# Editing an antibody Fv against a Paenibacillus integron gene cassette protein

The target is an integron gene cassette protein from Paenibacillus, and the binder is an antibody Fv, a heavy-chain and a light-chain variable domain. All structures and outcomes here are computed, not measured, so real binding remains unknown.

Target: MEKIKAIKTELGEIHGRDAIFLDDIQFNYQKNEVKLIGEINGLLCTESDDDEFIGYELLFKKVYYFNMIELDVSLQMFDNPYNESSSFGEIFNTKILRDIKNARDLELKQYVIYTYDDVFVIACQEFELRLKK

The site is rich in acidic residues. It combines loops around target Glu13–Asp18, Gly42–Asp50 and Tyr116–Asp117 with strand residues such as Phe21 and Phe53, plus a helix carrying Asp72. In the starting model, the heavy-chain mostly covers the phenylalanines, Asp18, Asp72 and Tyr116, while the light-chain mostly covers His15 and the Gly42–Asp50 loop.

Starting heavy-chain and light-chain: VH: DVQLQESGPSLVKPSQTLSLTCSVTGDTRYLPNWSWIRKFPGNRLEYMGFVGDKGNVIYNPSLKSRISITRDTSKNQYYLDLNSVTTEDTATYYCANSDLFYWGQGTLVTVSA VL: DIVLTQSPATLSVTPGNSVSLSCRASQSISYVLHWYQQKSHESPRLLIKYENKVISGIPSRFSGSGSGTDFTLSINSVETEDFGMYFCQQSVGWLFTFGGGTKLEIK

Predicted complex (target, then binder):
């Protein structure tokens, strides 16, 4: 499995299984967008003031690949899903990205998000993280 | 304002099963995974494993043939069973949330004939 | 397994003086190292997360530094309530490991 590089967000890097909670997934088919909505445990963020839980919206734009795997199923599929402790990271030089480049001549980024219940793998043009205060 | 309290026997005979209960009170909406840790007489700490809200577990490989961590969601209780104990299992046993931020007070279990 | 080695095993200090406690990892753990305090007859208490992020409510005299394999907990102007055990802990993988501890005691 390729190494995950943690994404530095406004809360710093986010780690652990209990860091990101998911309340809703919204699809905008016309724009090829996926939005994740929930709460982030500030204790598990490197640059948080220990806020208990911070509301978020995480929007992925121009999505070409979207995969959701229930977390416990993912543990059966992978030998050590926590080789990096990061809950939100980028993966480089994957087969998914190569296949997309070959099919569409697009340079995308591939992200992995671990939530309490699920693992998401998303190849897209960019993301936007919005915190609700 | 999450509180944890371990309970169970303080003395267990060799070859028997050590059984402990962790009782949790307070707001646990975002705390679904619970761990057991033990501290040996020489102050060495050992992470034993955890149980999640779906009954999923991860165990320390050194214990996996002997350990069982389970839960009763209706009682908000978490259980540790350690089989075939020896005097080397004498330790103070703690329950904690998976991030090791909330800890119980600990309970000393002595394994002795 | 990632082994954490703490030194010294015991550190005697007069209150008011400053100390540094060492934790060394057997392989790089980046910054994913945490520090705990355990006073006599108490459970462990998280002091510092992720190398140098001091937990809310912990006195400002505590600080952390280091990276990769070498980490330091510093206590400026030790107070009498600081005596006790100090442990480092890593959370890079699912199998958390702890250092052997440093006992901070009055000189």
């Amino acid at each position: 499995m390729e190494k995950i590089k943690a994404i530095k967000t406004e809360l710093g890097e986010i780690h652990g299984r209990d860091a990101i909670f998911l309340d809703d997934i919204q699809f905008n088919y016309q724009k090829n967008e996926v939005k994740l909505i929930g709460e982030i445990n500030g204790l598990l963020c490197t640059e948080s003031d220990d806020d208990e839980f911070i509301g978020y919206e995480l929007l992925f734009k121009k999505v070409y690949y979207f995969n959701m795997i229930e977390l416990d199923v993912s543990l059966q599929m992978f030998d050590n899903p926590y080789n990096e402790s990061s809950s939100f990271g980028e993966i480089f030089n994957t087969k998914i990205l190569r296949d997309i480049k070959n099919a569409r001549d697009l340079e995308l980024k591939q992200y992995v998000i671990y939530t309490y219940d699920d693992v998401f793998v998303i190849a897209c043009q960019e993301f936007e993280l919005r915190l609700k205060k | 304002d999450v509180q944890l309290q371990e309970s169970g026997p303080s003395l267990v005979k060799p070859s028997q099963t050590l059984s402990l209960t962790c009782s949790v009170t307070g707001d646990t909406r975002y705390l679904p995974n619970w761990s057991w840790i033990r501290k040996f007489p020489g102050n060495r700490l050992e992470y034993m494993g955890f149980v999640g809200d779906k009954g999923n577990v991860i165990y320390n490989p050194s214990l996996k043939s002997r350990i069982s961590i389970t839960r009763d969601t209706s009682k908000n209780q978490y259980y540790l069973d350690l089989n075939s104990v020896t005097t080397e299992d004498t330790a103070t046993y703690y329950c904690a949330n998976s991030d090791l931020f909330y800890w119980g007070q600990g309970t000393l279990v002595t394994v002795s004939a | 397994d990632i082994v954490l080695t703490q030194s010294p095993a015991t550190l005697s200090v007069t209150p008011g003086n400053s100390v540094s406690l060492s934790c060394r990892a057997s392989q790089s753990i980046s910054y994913v190292l945490h520090w705990y305090q355990q006073k006599s007859h108490e459970s462990p208490r998280l002091l510092i997360k992720y190398e140098n992020k001091v937990i809310s409510g912990i006195p400002s005299r505590f600080s952390g530094s280091g990276s990769g394999t070498d980490f330091t907990l510093s206590i400026n102007s030790v107070e009498t309530e600081d005596f006790g055990m100090y442990f480092c802990q890593q959370s890079v993988g699912w199998l958390f490991t702890f250092g052997g501890g440093t006992k901070l005691e009055i000189k």

Numbering is sequential along each chain, not an antibody scheme. Each mutant is compared with the current lead, which at first is this starting design.

## Heavy-chain N33S and F101Y

This mutant pairs N33S in CDR-H1 with F101Y in CDR-H3, and is expected to be a much weaker binder. The lead is unchanged. In the lead, Asn33 hydrogen-bonds to target Asp18 and packs against Tyr116, while Phe101 rests on Leu43. The mutant's modelled pose is too uncertain to say what replaces those contacts, so they cannot explain the drop or divide it between the edits.

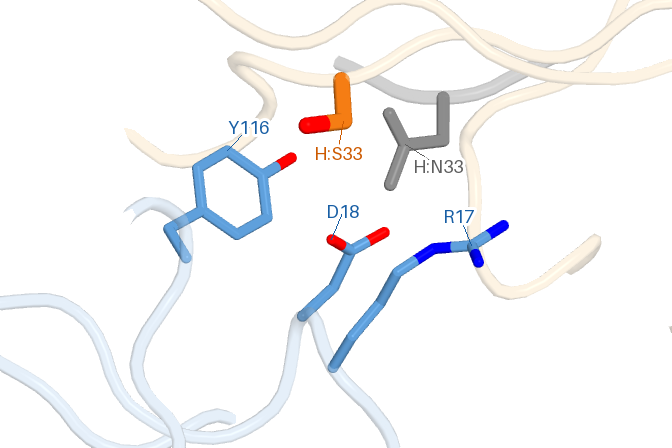
Heavy-chain N33S near target Arg17, Asp18 and Tyr116, with the old side chain in gray, the new one in orange and target residues in blue. Throughout, dashed lines are the polar contacts of just the one model drawn; only those that persist from model to model count as bonds in the text.

## Heavy-chain Y30R and N56S

Y30R is in CDR-H1 and N56S in CDR-H2. Predicted binding is greatly improved, and both edits enter the current lead. Tyr30 packs against target Phe21 and Phe53; Arg30 keeps both, also packs against Glu39, and forms salt bridges with Asp23 and Glu39. Ser56 gives up packing on Asp72 for a hydrogen bond to Arg17. Two light-chain contacts with Asp50 disappear, from Lys49 and Ser56. A positive charge among acidic residues probably helps, though the pair was not separated.

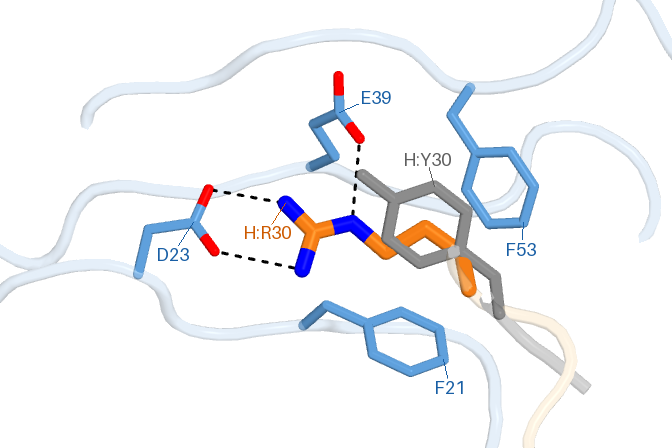
Heavy-chain Y30R near target Phe21, Asp23, Glu39 and Phe53.

## Light-chain V32N and V92Y

With V32N in CDR-L1 and V92Y in CDR-L3, predicted affinity falls sharply, and the lead stands. Position 32 only grazes target His15 and Ser85 either way. Val92 pairs backbone to backbone with Ser85; Tyr92 loses that bond and merely skims Tyr82, Asn83 and Ser85. Heavy-chain Asp99 also ends up near Asp18, a like charge, and loses its packing on Leu43. Tyrosine's extra bulk may disturb this edge, but the edits were made together.

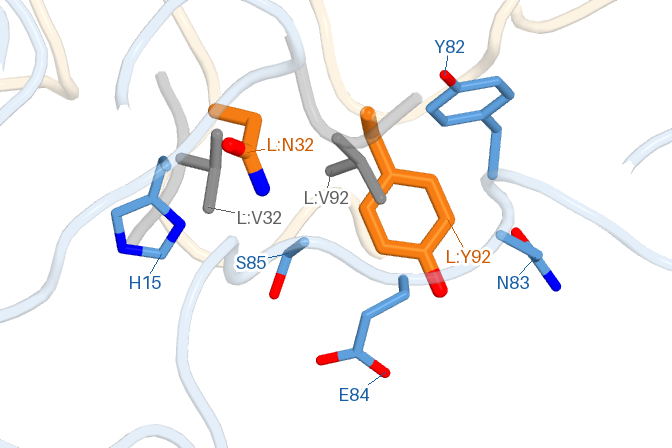
Light-chain V92Y and V32N near target His15, Tyr82, Asn83, Glu84 and Ser85.

## Light-chain Y31T and K49H

This mutant joins Y31T in CDR-L1 to K49H in the framework, and comes out behind in the prediction. Neither edit is kept. Tyr31 packs against target Glu13, His15 and Thr46 and hydrogen-bonds to the first two; Thr31 has no lasting contact. The Lys49 side chain bonds to the backbone of Gly42, Leu43, Cys45 and Ser48, whereas His49 reaches only that of Leu43. The pose also shifts, costing heavy-chain Asn33 its contacts with Tyr116. Threonine is probably too small to replace the tyrosine.

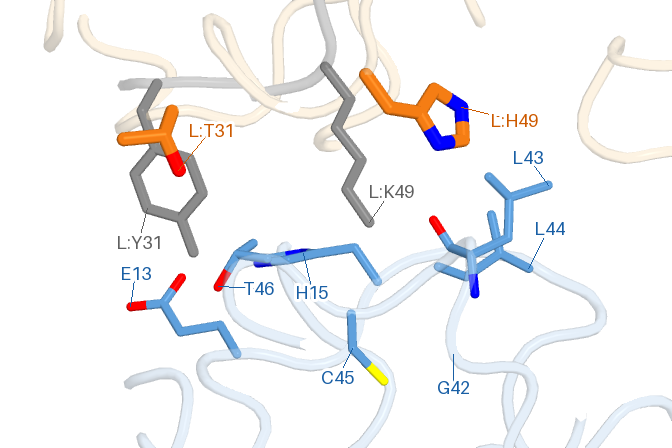
Light-chain K49H and Y31T near target Glu13, His15, Gly42, Leu43, Leu44, Cys45 and Thr46.

## Heavy-chain D99T with light-chain S56A

D99T is in CDR-H3 and S56A in CDR-L2. Predicted binding is essentially unchanged, so the lead stays put. Asp99 hydrogen-bonds to target Asn41 and packs on Leu43 and Leu44; Thr99 keeps only Leu44. On the light-chain, the backbone of Ala56 bonds to Asp50, and Lys49 forms a salt bridge with the same residue. These gains may offset the loss at position 99.

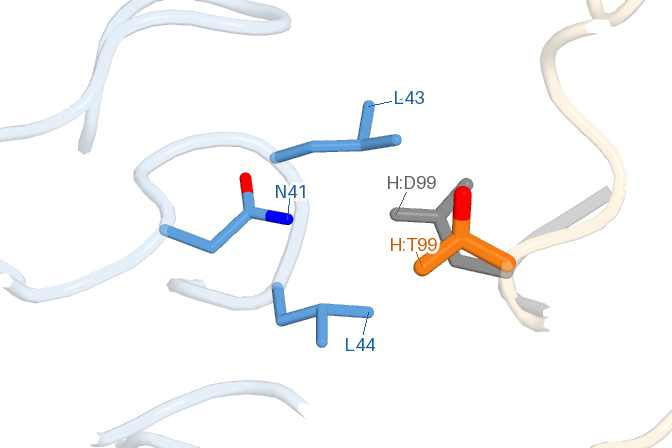
Heavy-chain D99T near target Asn41, Leu43 and Leu44.

## Heavy-chain P32L and D53S

Combining P32L in CDR-H1 with D53S in CDR-H2 leaves predicted affinity about level, and the lead is retained. Pro32 packs on target Phe21 and Tyr116; Leu32 drops Phe21 but adds a backbone hydrogen bond to Tyr116. Asp53 bonds to Tyr116 through both side chain and backbone, while Ser53 only packs there. The new bond at position 32 may compensate for those lost at 53.

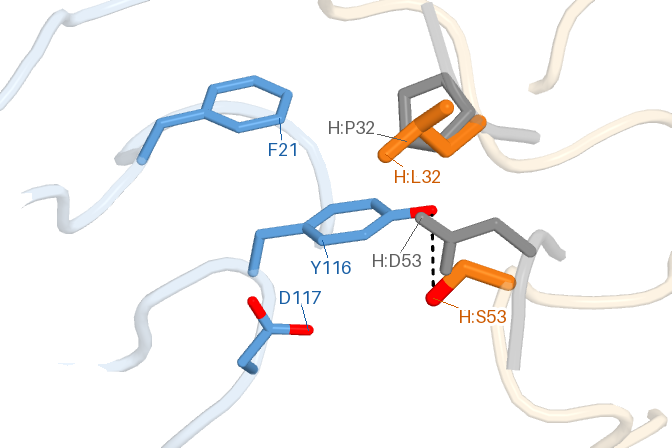
Heavy-chain D53S and P32L near target Phe21, Tyr116 and Asp117.

## Heavy-chain R30N with light-chain K53R, I55L and V92T

This four-edit mutant is expected to be a far weaker binder, and the lead does not change. Before the edits, Arg30 bridges target Asp23 and Glu39, Lys53 bridges Glu47, Ile55 packs on Asp50, and Val92 pairs with the Ser85 backbone. The new model places none of the four replacements reliably. Asparagine's lack of charge at position 30 is a plausible contributor, but the edits cannot be ranked.

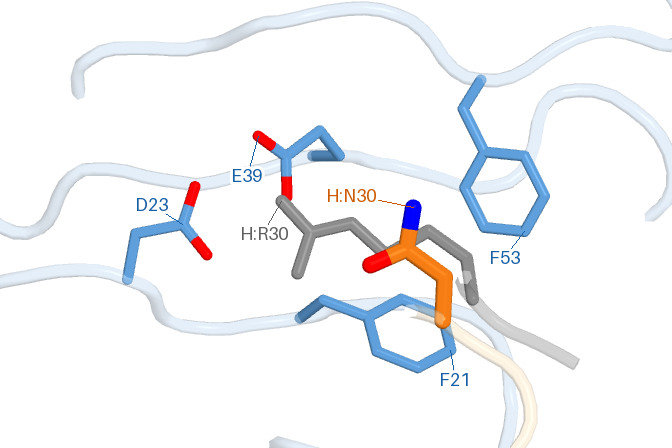
Heavy-chain R30N near target Phe21, Asp23, Glu39 and Phe53.

## Heavy-chain L31W and F50Y

L31W in CDR-H1 and F50Y in CDR-H2 are expected to hurt, and neither is carried forward. Leu31 only touches the edge of target Phe53, whereas Trp31 packs on Asn41 and Leu43. Tyr50 keeps the packing on Arg17 that Phe50 had. The pose moves, however, and neighboring Arg30 loses Phe21, its packing on Glu39 and its salt bridge with Asp23. The large tryptophan may gain its contacts at Arg30's expense.

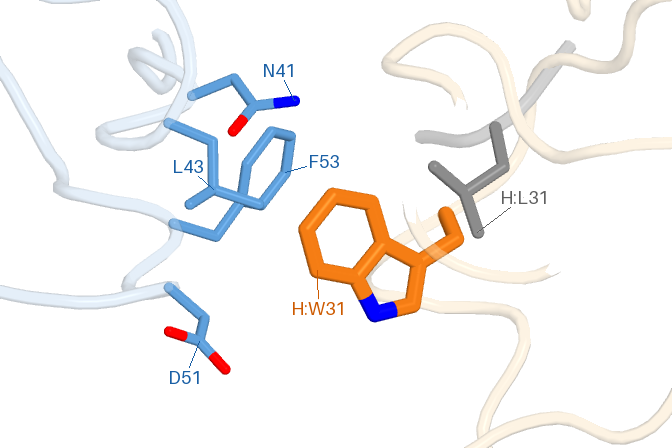
Heavy-chain L31W near target Asn41, Leu43, Asp51 and Phe53.

## Heavy-chain L31K, G52D, D99T and F101Y

This mutant combines L31K in CDR-H1, G52D in CDR-H2, and D99T and F101Y in CDR-H3. It comes out ahead in the prediction, and all four edits join the lead. Lys31 still just brushes target Phe53. Gly52 barely meets Tyr116, but Asp52 packs against Arg17 and forms a salt bridge with it, despite lying near like-charged Asp72. Thr99 keeps Leu43 and Leu44 without the bond to Asn41, and Tyr101 stays on Leu43. The new opposite-charge pair is the likeliest help, though no mutant isolates it.

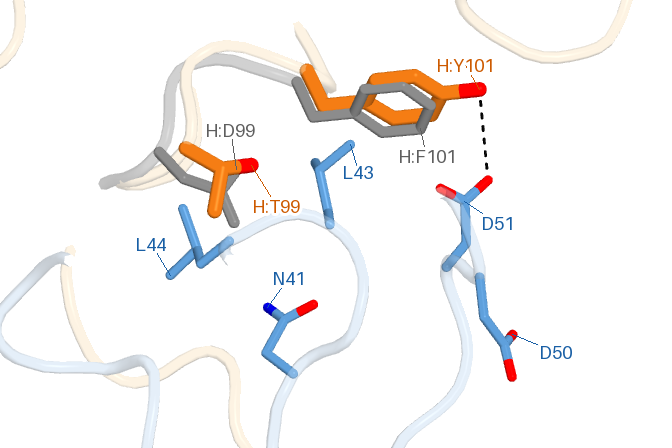
Heavy-chain D99T and F101Y near target Asn41, Leu43, Leu44, Asp50 and Asp51.

## Heavy-chain P32V and N33T

With P32V and N33T, both in CDR-H1, predicted binding is improved again, and the lead takes both. Val32 keeps target Phe21 but leaves Tyr116. Asn33 had been bonding to and packing on Tyr116; Thr33 turns to Arg17 and Asp18, packing on both and hydrogen-bonding to Asp18 through side chain and backbone. Nearby, Ser56 gains a hydrogen bond to Asp72. Threonine's small, polar side chain seems to suit this spot, although the two edits share the result.

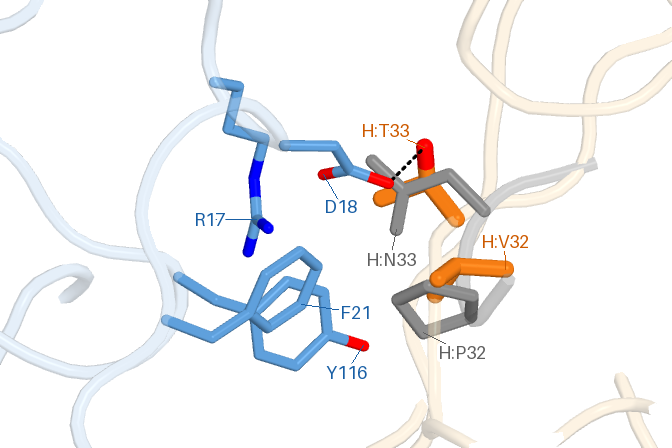
Heavy-chain N33T and P32V near target Arg17, Asp18, Phe21 and Tyr116.

## Heavy-chain D53E with light-chain Y50L

D53E in CDR-H2 and Y50L in CDR-L2 together make predicted affinity fall steeply; the lead holds. Asp53 bonds to and packs on target Tyr116, which Glu53 scarcely reaches. Tyr50 packs on His15, Leu44, Cys45 and Thr46 and bonds to the Leu44 backbone; Leu50 retains just His15 and Thr46. Thr33 also loses part of its hold on Asp18. Leucine has no polar group to replace tyrosine's hydrogen bond, which may explain part of the loss.

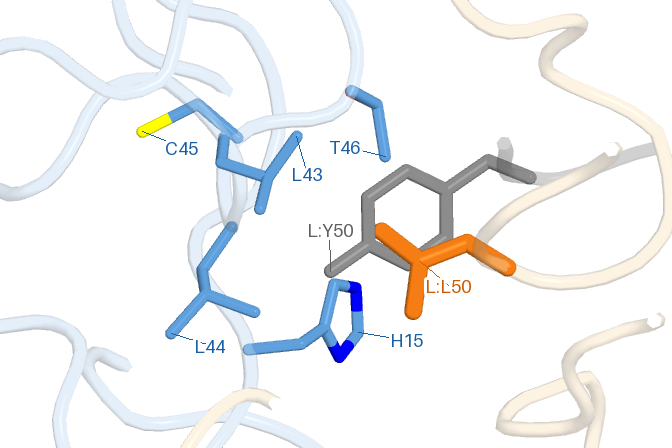
Light-chain Y50L near target His15, Leu43, Leu44, Cys45 and Thr46.

## Heavy-chain R30F and N97E with light-chain K49F and G93D

This mutant carries R30F, N97E in CDR-H3, K49F, and G93D in CDR-L3. It is expected to be a much weaker binder, so the lead remains. Phe30 still packs on target Phe21 and Phe53 but has no salt bridges. Phe49 packs on Leu43 and Leu44 without Lys49's backbone hydrogen bonds. Positions 97 and 93 make only marginal contacts before, and no better ones after. The pose shifts too. Replacing two positive charges beside an acidic surface probably hurts, but the shares are unknown.

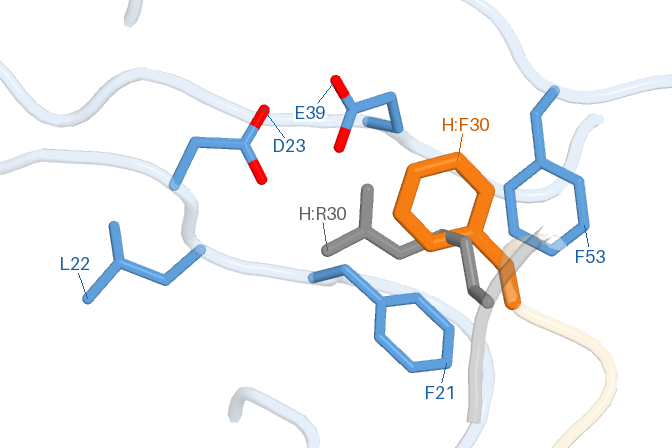
Heavy-chain R30F near target Phe21, Leu22, Asp23, Glu39 and Phe53.

## Heavy-chain R30K, T33D and D52F with light-chain G93P

Predicted binding is reduced for R30K, T33D, D52F and G93P combined, and none is adopted. Lys30 keeps the salt bridge with target Glu39 but not Asp23. Asp33 gains a salt bridge with Arg17 and a bond to Tyr116, yet sits near like-charged Asp18. Phe52 packs on Arg17, Leu71 and Tyr116 but gives up Asp52's salt bridge. Pro93 packs on Tyr82. Repulsion between Asp33 and Asp18 is one possible cost among several.

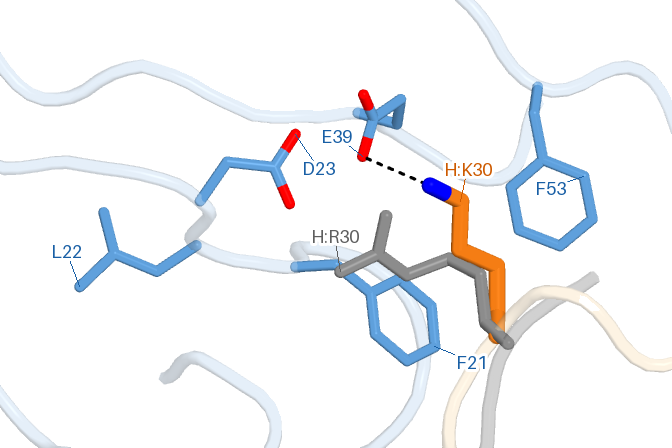
Heavy-chain R30K near target Phe21, Leu22, Asp23, Glu39 and Phe53.

## Light-chain Y50K and V92I

Y50K and V92I come out far behind in the prediction, leaving the lead as it was. Lys50 bonds to the backbone of target Gly42, Leu43, Cys45 and Ser48, but loses Tyr50's packing on His15 and Leu44. Ile92 swaps its backbone pairing with Ser85 for contacts with His15, and Tyr31 lets go of Glu13. With contacts both gained and lost, the interface does not clearly explain so large a drop.

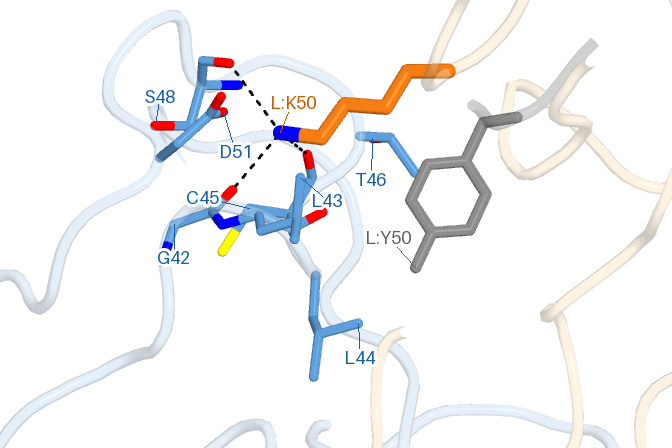
Light-chain Y50K near target Gly42, Leu43, Leu44, Cys45, Thr46, Ser48 and Asp51.

## The overall best design

The best predicted design is the mutant that added P32V and N33T. It also carries Y30R, L31K, G52D, N56S, D99T and F101Y, all on the heavy-chain; the light-chain is the original. It is expected to be a far stronger binder than the start.

Best heavy-chain and light-chain: VH: DVQLQESGPSLVKPSQTLSLTCSVTGDTRRKVTWSWIRKFPGNRLEYMGFVDDKGSVIYNPSLKSRISITRDTSKNQYYLDLNSVTTEDTATYYCANSTLYYWGQGTLVTVSA VL: DIVLTQSPATLSVTPGNSVSLSCRASQSISYVLHWYQQKSHESPRLLIKYENKVISGIPSRFSGSGSGTDFTLSINSVETEDFGMYFCQQSVGWLFTFGGGTKLEIK

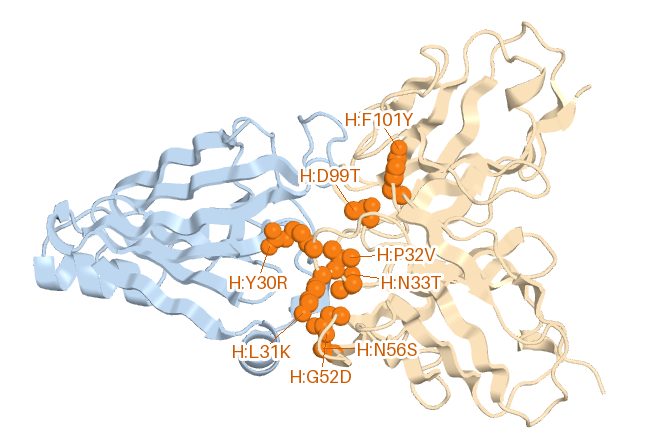
The whole complex, with target in pale blue, binder in pale orange and side chains that differ from the start as orange spheres.

## What this target wants from a binder

The predictions favor charge matched to the local surface. At heavy-chain position 30, arginine suits target Asp23 and Glu39 while packing on Phe21 and Phe53; mutants with asparagine, phenylalanine or lysine there all fall behind, though always alongside other edits. At position 52, aspartate suits Arg17.

Heavy-chain position 33 favors threonine beside Asp18; serine and aspartate appear only in weaker combinations. Position 53 favors aspartate against Tyr116, with serine possibly tolerated and glutamate doubtful. Position 99 accepts threonine, and 101 accepts either aromatic residue on Leu43. A small hydrophobic residue works at 32, while tryptophan at 31 is best avoided.

On the light-chain, the predictions favor keeping Tyr31, Lys49 and Tyr50 around His15 and the Gly42–Asp50 loop, and valine at 92. Every mutant that changes one of these falls behind, but none tests one alone. Single-edit comparisons would be needed to settle the individual contributions.